The starting design was a 122-residue nanobody that sat against surface loops of its target, a RidA family protein.

Target: MYRRKNEKIINTKAAPAAIGPYSQGVSFGNLVMTSGQLPLDPTTMAFPEGGVREQTRQSLLNLKAVLEQSGASLDTVLKTTCFLAKMEDFSVFNEVYSEFFGDSGAPARSCIQAGKLPKEALVEIEAIAYIK

Starting design: DVQLVESGGGLVQAGGSLRLSCAASGFTDRVIVAYWGRQAPGKGREWVSGINLINDKIAYASSVKGRFTISRDNAKNTLYLQMNNLKPEDTALYYCARITFNPGTGEWRDYWGQGTQVTVSS

Numbering here is sequential along each chain, not by an antibody scheme. The binder's R30 and I32 in CDR1, with F101 and W108 in CDR3, gathered around target I19. CDR2 reached target K13, A17, P42 and T43, while the binder's V33 and framework W47 rested on target T44.

All structures and binding effects described here were computed, not measured in a laboratory. Each variant was built from the best design so far, the incumbent, and compared with it.

## Variant 1: positions 30 and 108

For R to F at position 30 with W to D at position 108, the predicted change in binding was a large decrease. R30 had hydrogen-bonded to the backbone of target I19, and W108 had packed against target I19, L40 and K119. The variant could not be placed reliably, and losing either side chain could have been responsible.

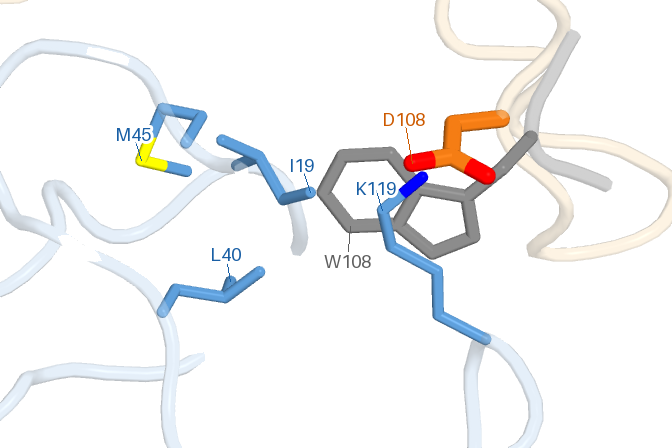
W to D at position 108, overlaid on the incumbent's pose, with the old side chain gray, the new one orange and target I19, L40, M45 and K119 blue. In every panel, a dashed line is a polar contact in that particular model; a bond that most other predictions lack is treated as absent in the text.

## Variant 2: position 101

With F to I at position 101, the binder underperformed the incumbent in prediction. F101 had rested on target I19. No dependable pose emerged, but branched isoleucine may have covered that residue less well than a flat ring.

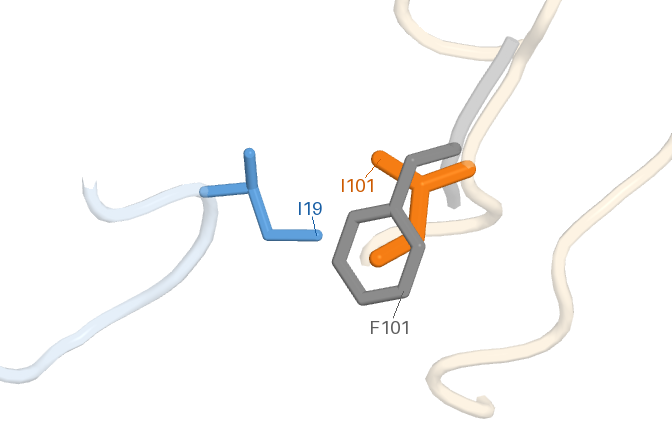
F to I at position 101, beside target I19.

## Variant 3: position 108

Modeling suggested that, upon changing W to Y at position 108, the binder lost much of its affinity. The new contacts were uncertain. Although aromatic, tyrosine was probably too small to span target I19, L40 and K119 as tryptophan's double ring had.

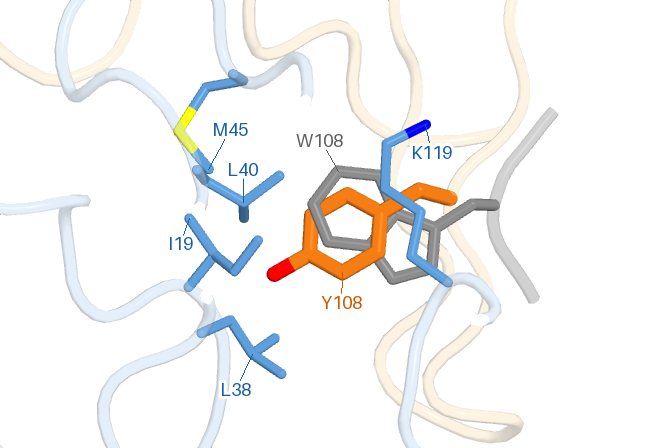
W to Y at position 108, near target I19, L40, M45 and K119.

## Variant 4: position 55

Changing N to K at position 55 pushed predicted binding sharply downward. N55 had lain against target K13 and formed a backbone hydrogen bond with it. One lysine beside another may have caused charge repulsion, though no trustworthy pose was available to check this.

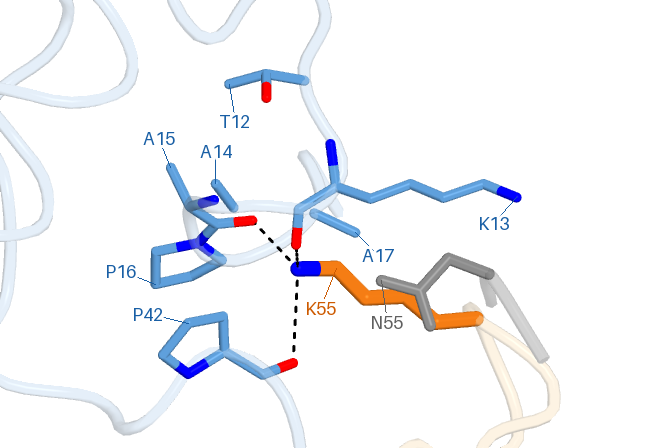
N to K at position 55, near target T12, K13 and A17.

## Variant 5: positions 52 and 57

N to W at position 52 with K to Q at position 57 produced far looser predicted binding than the incumbent's. Both original residues had touched target T43, and N52 had hydrogen-bonded to the backbone of target P42 and T43. Bulky tryptophan plausibly disrupted those bonds, but the pose was unresolved and neither edit was tested alone.

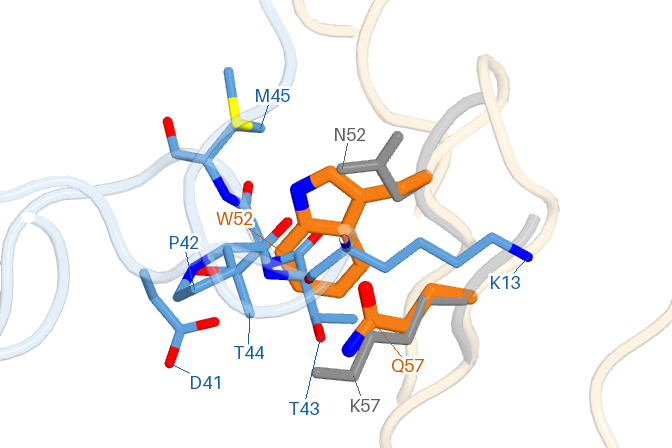
N to W at position 52 and K to Q at position 57, overlaid on the incumbent's pose near target K13, P42 and T43.

## Variant 6: position 54

For I to V at position 54, the predicted change in binding was essentially none. Valine packed against target A17 as isoleucine had, suggesting that the extra carbon contributed little. The starting design remained the incumbent.

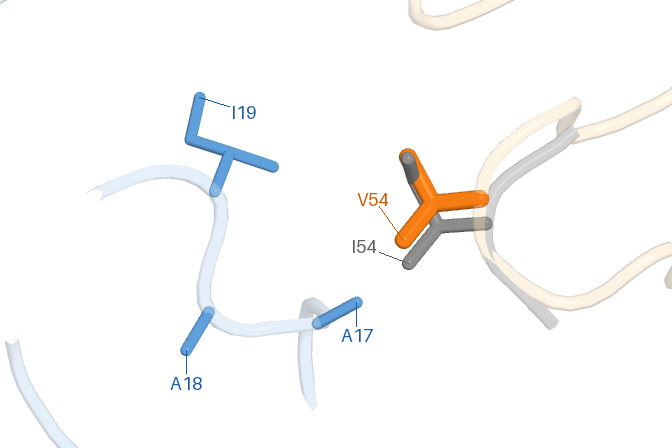
I to V at position 54, beside target A17, A18 and I19.

## Variant 7: positions 30 and 32

Carrying R to V at position 30 and I to W at position 32, the binder fell far behind the incumbent in prediction. Valine could not offer arginine's side-chain hydrogen bonding, and tryptophan may have crowded target I19 and M45, where I32 had fitted. With no clear pose, both explanations stayed open.

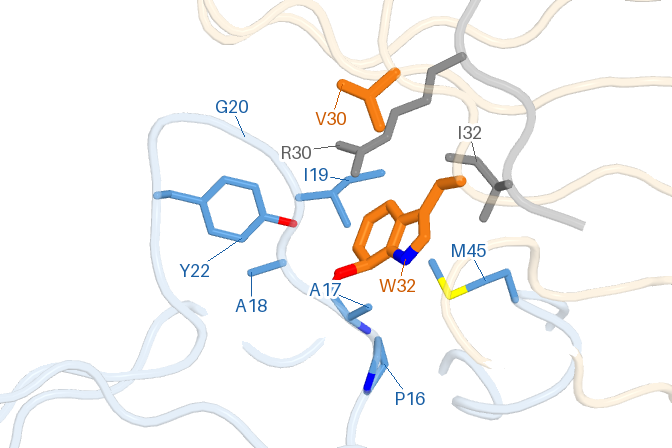
R to V at position 30 and I to W at position 32, near target A18, I19, G20 and M45.

## Variant 8: position 32

Modeling suggested that I to F at position 32 cost the binder much of its affinity. Its placement became uncertain even though the side chain stayed hydrophobic. The space against target I19 and M45 probably suited compact isoleucine better than a rigid ring.

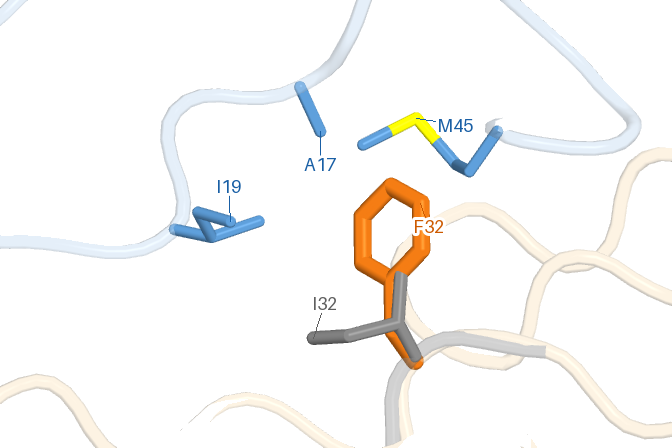
I to F at position 32, overlaid on the incumbent's pose near target A17, I19 and M45.

## Variant 9: position 55

Changing N to F at position 55 pushed predicted binding upward. F55 gave up the hydrogen bond to target K13 but still packed there and also reached target A17. Covering lysine's hydrocarbon stem and alanine's methyl group likely outweighed the lost bond.

Elsewhere, binder I99 gained contact with target M45, while binder V33 eased off target T44, and binder K57 and A59 off target T43. This variant became the incumbent.

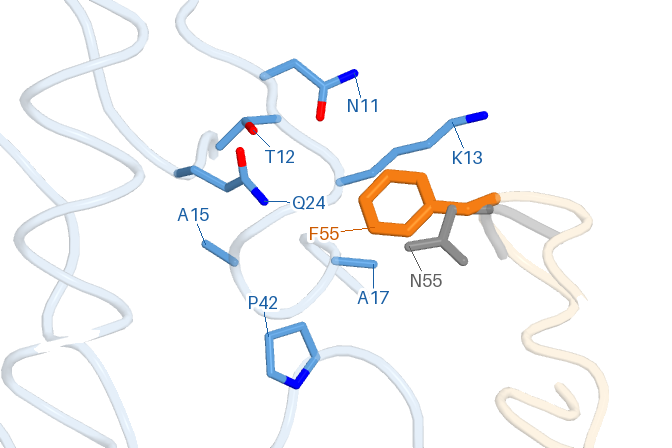
N to F at position 55, near target T12, K13 and A17.

## Variant 10: position 101

F to R at position 101 produced much looser predicted binding than the new incumbent's. No convincing pose was found, but charged, flexible arginine was presumably a poor partner for the nonpolar target I19.

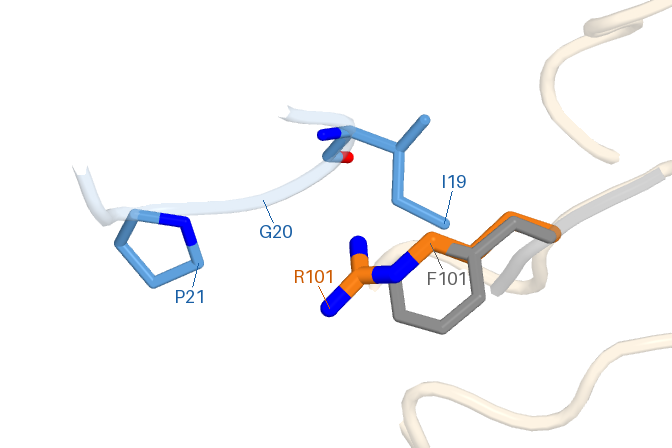
F to R at position 101, overlaid on the incumbent's pose near target I19, G20 and P21.

## Variant 11: positions 59 and 101

For A to V at position 59 with F to L at position 101, the computed change in binding was a large decrease. A59 had only grazed target T43, whereas F101 had packed against target I19. The new contacts could not be established, and this pair alone did not show which edit mattered.

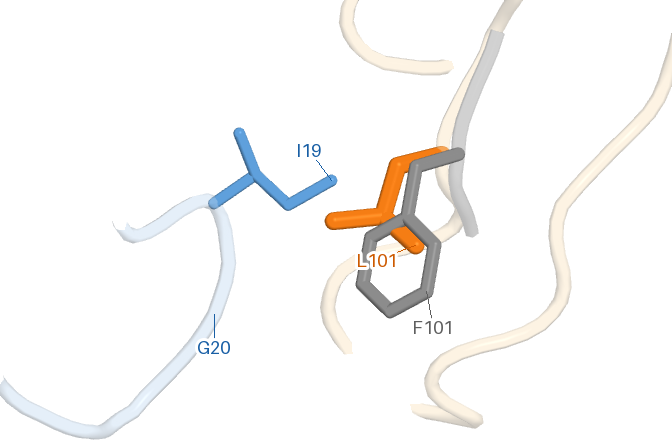
F to L at position 101, beside target I19 and G20.

## Variant 12: position 101

With only F to L at position 101, the binder again greatly underperformed the incumbent in prediction and lacked a reliable pose. This edit was therefore enough to explain the preceding loss. Contact with target I19 seemed to depend on shape as well as hydrophobicity.

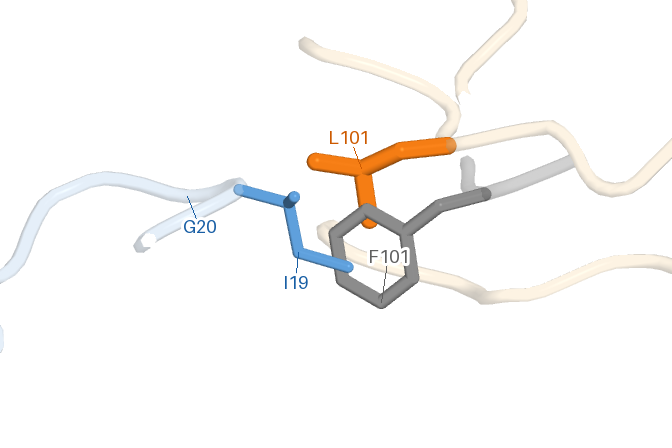
The single edit F to L at position 101, beside target I19 and G20.

## Variant 13: positions 57 and 103

Modeling suggested that, upon changing K to L at position 57 and P to L at position 103, the binder gained affinity. L57 packed against target K13, which K57 had only brushed, perhaps also relieving repulsion. L103 lightly touched target I19 and G20, where proline had made no consistent contact, and binder I99 loosened from target M45. Neither edit could be credited alone, and both were carried forward.

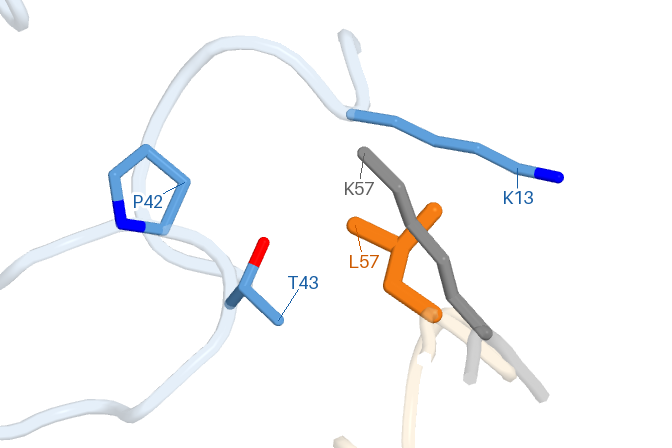
K to L at position 57, near target K13, P42 and T43.

## Variant 14: positions 30 and 32

Together, R to I at position 30 and I to E at position 32 drove predicted binding steeply downward. The pose was undetermined. Likely costs were losing R30's hydrogen bond to target I19 and placing a negative charge against the nonpolar target I19 and M45.

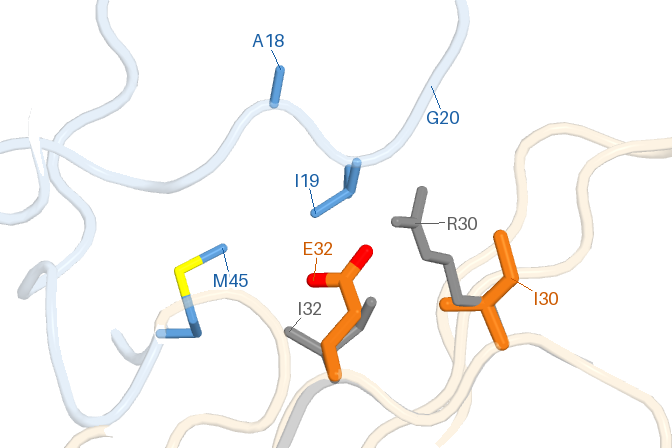
R to I at position 30 and I to E at position 32, overlaid on the incumbent's pose near target I19 and M45.

## Variant 15: position 99

I to L at position 99 produced tighter predicted binding than the incumbent's. I99 had skimmed target T44 and M45, whereas L99 packed against target M45 and K119. Binder W108 also gained contact with target M45. Moving the side chain's branch outward apparently improved the fit without adding bulk, and the edit was kept.

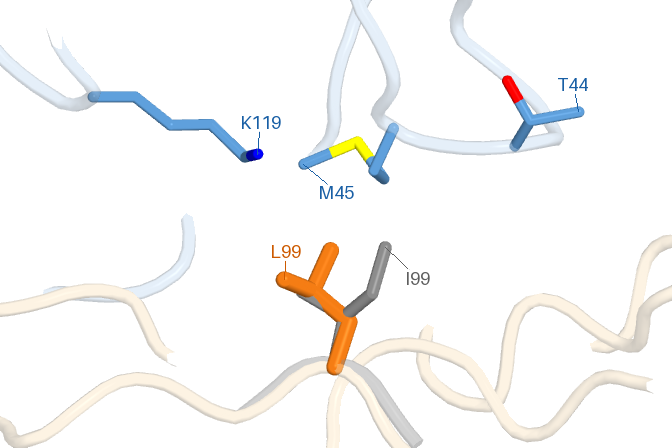
I to L at position 99, near target T44, M45 and K119.

## Variant 16: positions 52 and 101

For N to W at position 52 with F to Y at position 101, the predicted change in binding was a large decrease. Tryptophan displaced the amide suited to the backbone of target P42 and T43, and tyrosine added a hydroxyl to the ring that had met target I19. Either could have hurt, and there was no credible pose to help separate them.

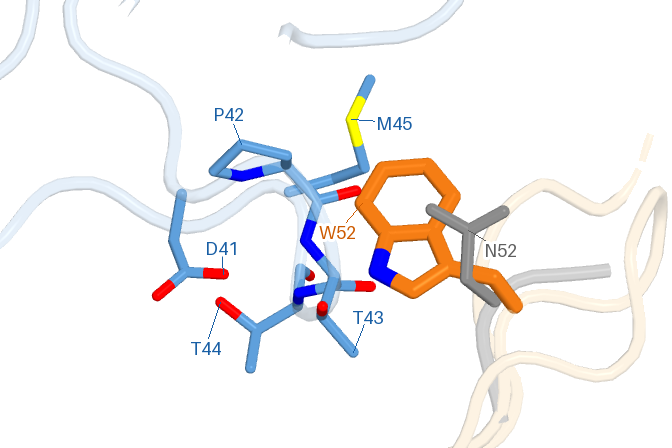
N to W at position 52, overlaid on the incumbent's pose near target P42, T43 and T44.

## The resulting design

The best design was variant 15, combining N to F at position 55, K to L at position 57, I to L at position 99 and P to L at position 103. Its predicted binding was far better than the starting design's, with moderate confidence in the modeled interface.

Final design: DVQLVESGGGLVQAGGSLRLSCAASGFTDRVIVAYWGRQAPGKGREWVSGINLIFDLIAYASSVKGRFTISRDNAKNTLYLQMNNLKPEDTALYYCARLTFNLGTGEWRDYWGQGTQVTVSS

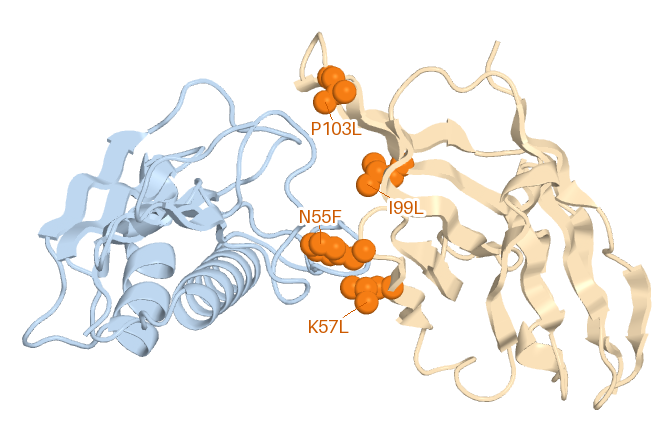
The final complex, with the target pale blue, the binder pale orange and side chains that differ from the start as orange spheres.

Around target I19 and M45, the predictions favored a closely fitted nonpolar cluster on the binder: isoleucine at 32, leucine at 99, phenylalanine at 101 and tryptophan at 108. Near target K13 and A17, they favored hydrophobic side chains, with phenylalanine at binder position 55 and either isoleucine or valine at 54. Leucines at 57 and 103 were supported only as a pair. The predictions also favored keeping the binder's R30 and N52 for hydrogen bonds to the target backbone, although neither was edited alone.

They argued against lysine at binder position 55, an aromatic ring at 32, aliphatic or charged replacements at 101 and smaller side chains at 108. Around target I19, even seemingly conservative edits were predicted to weaken binding.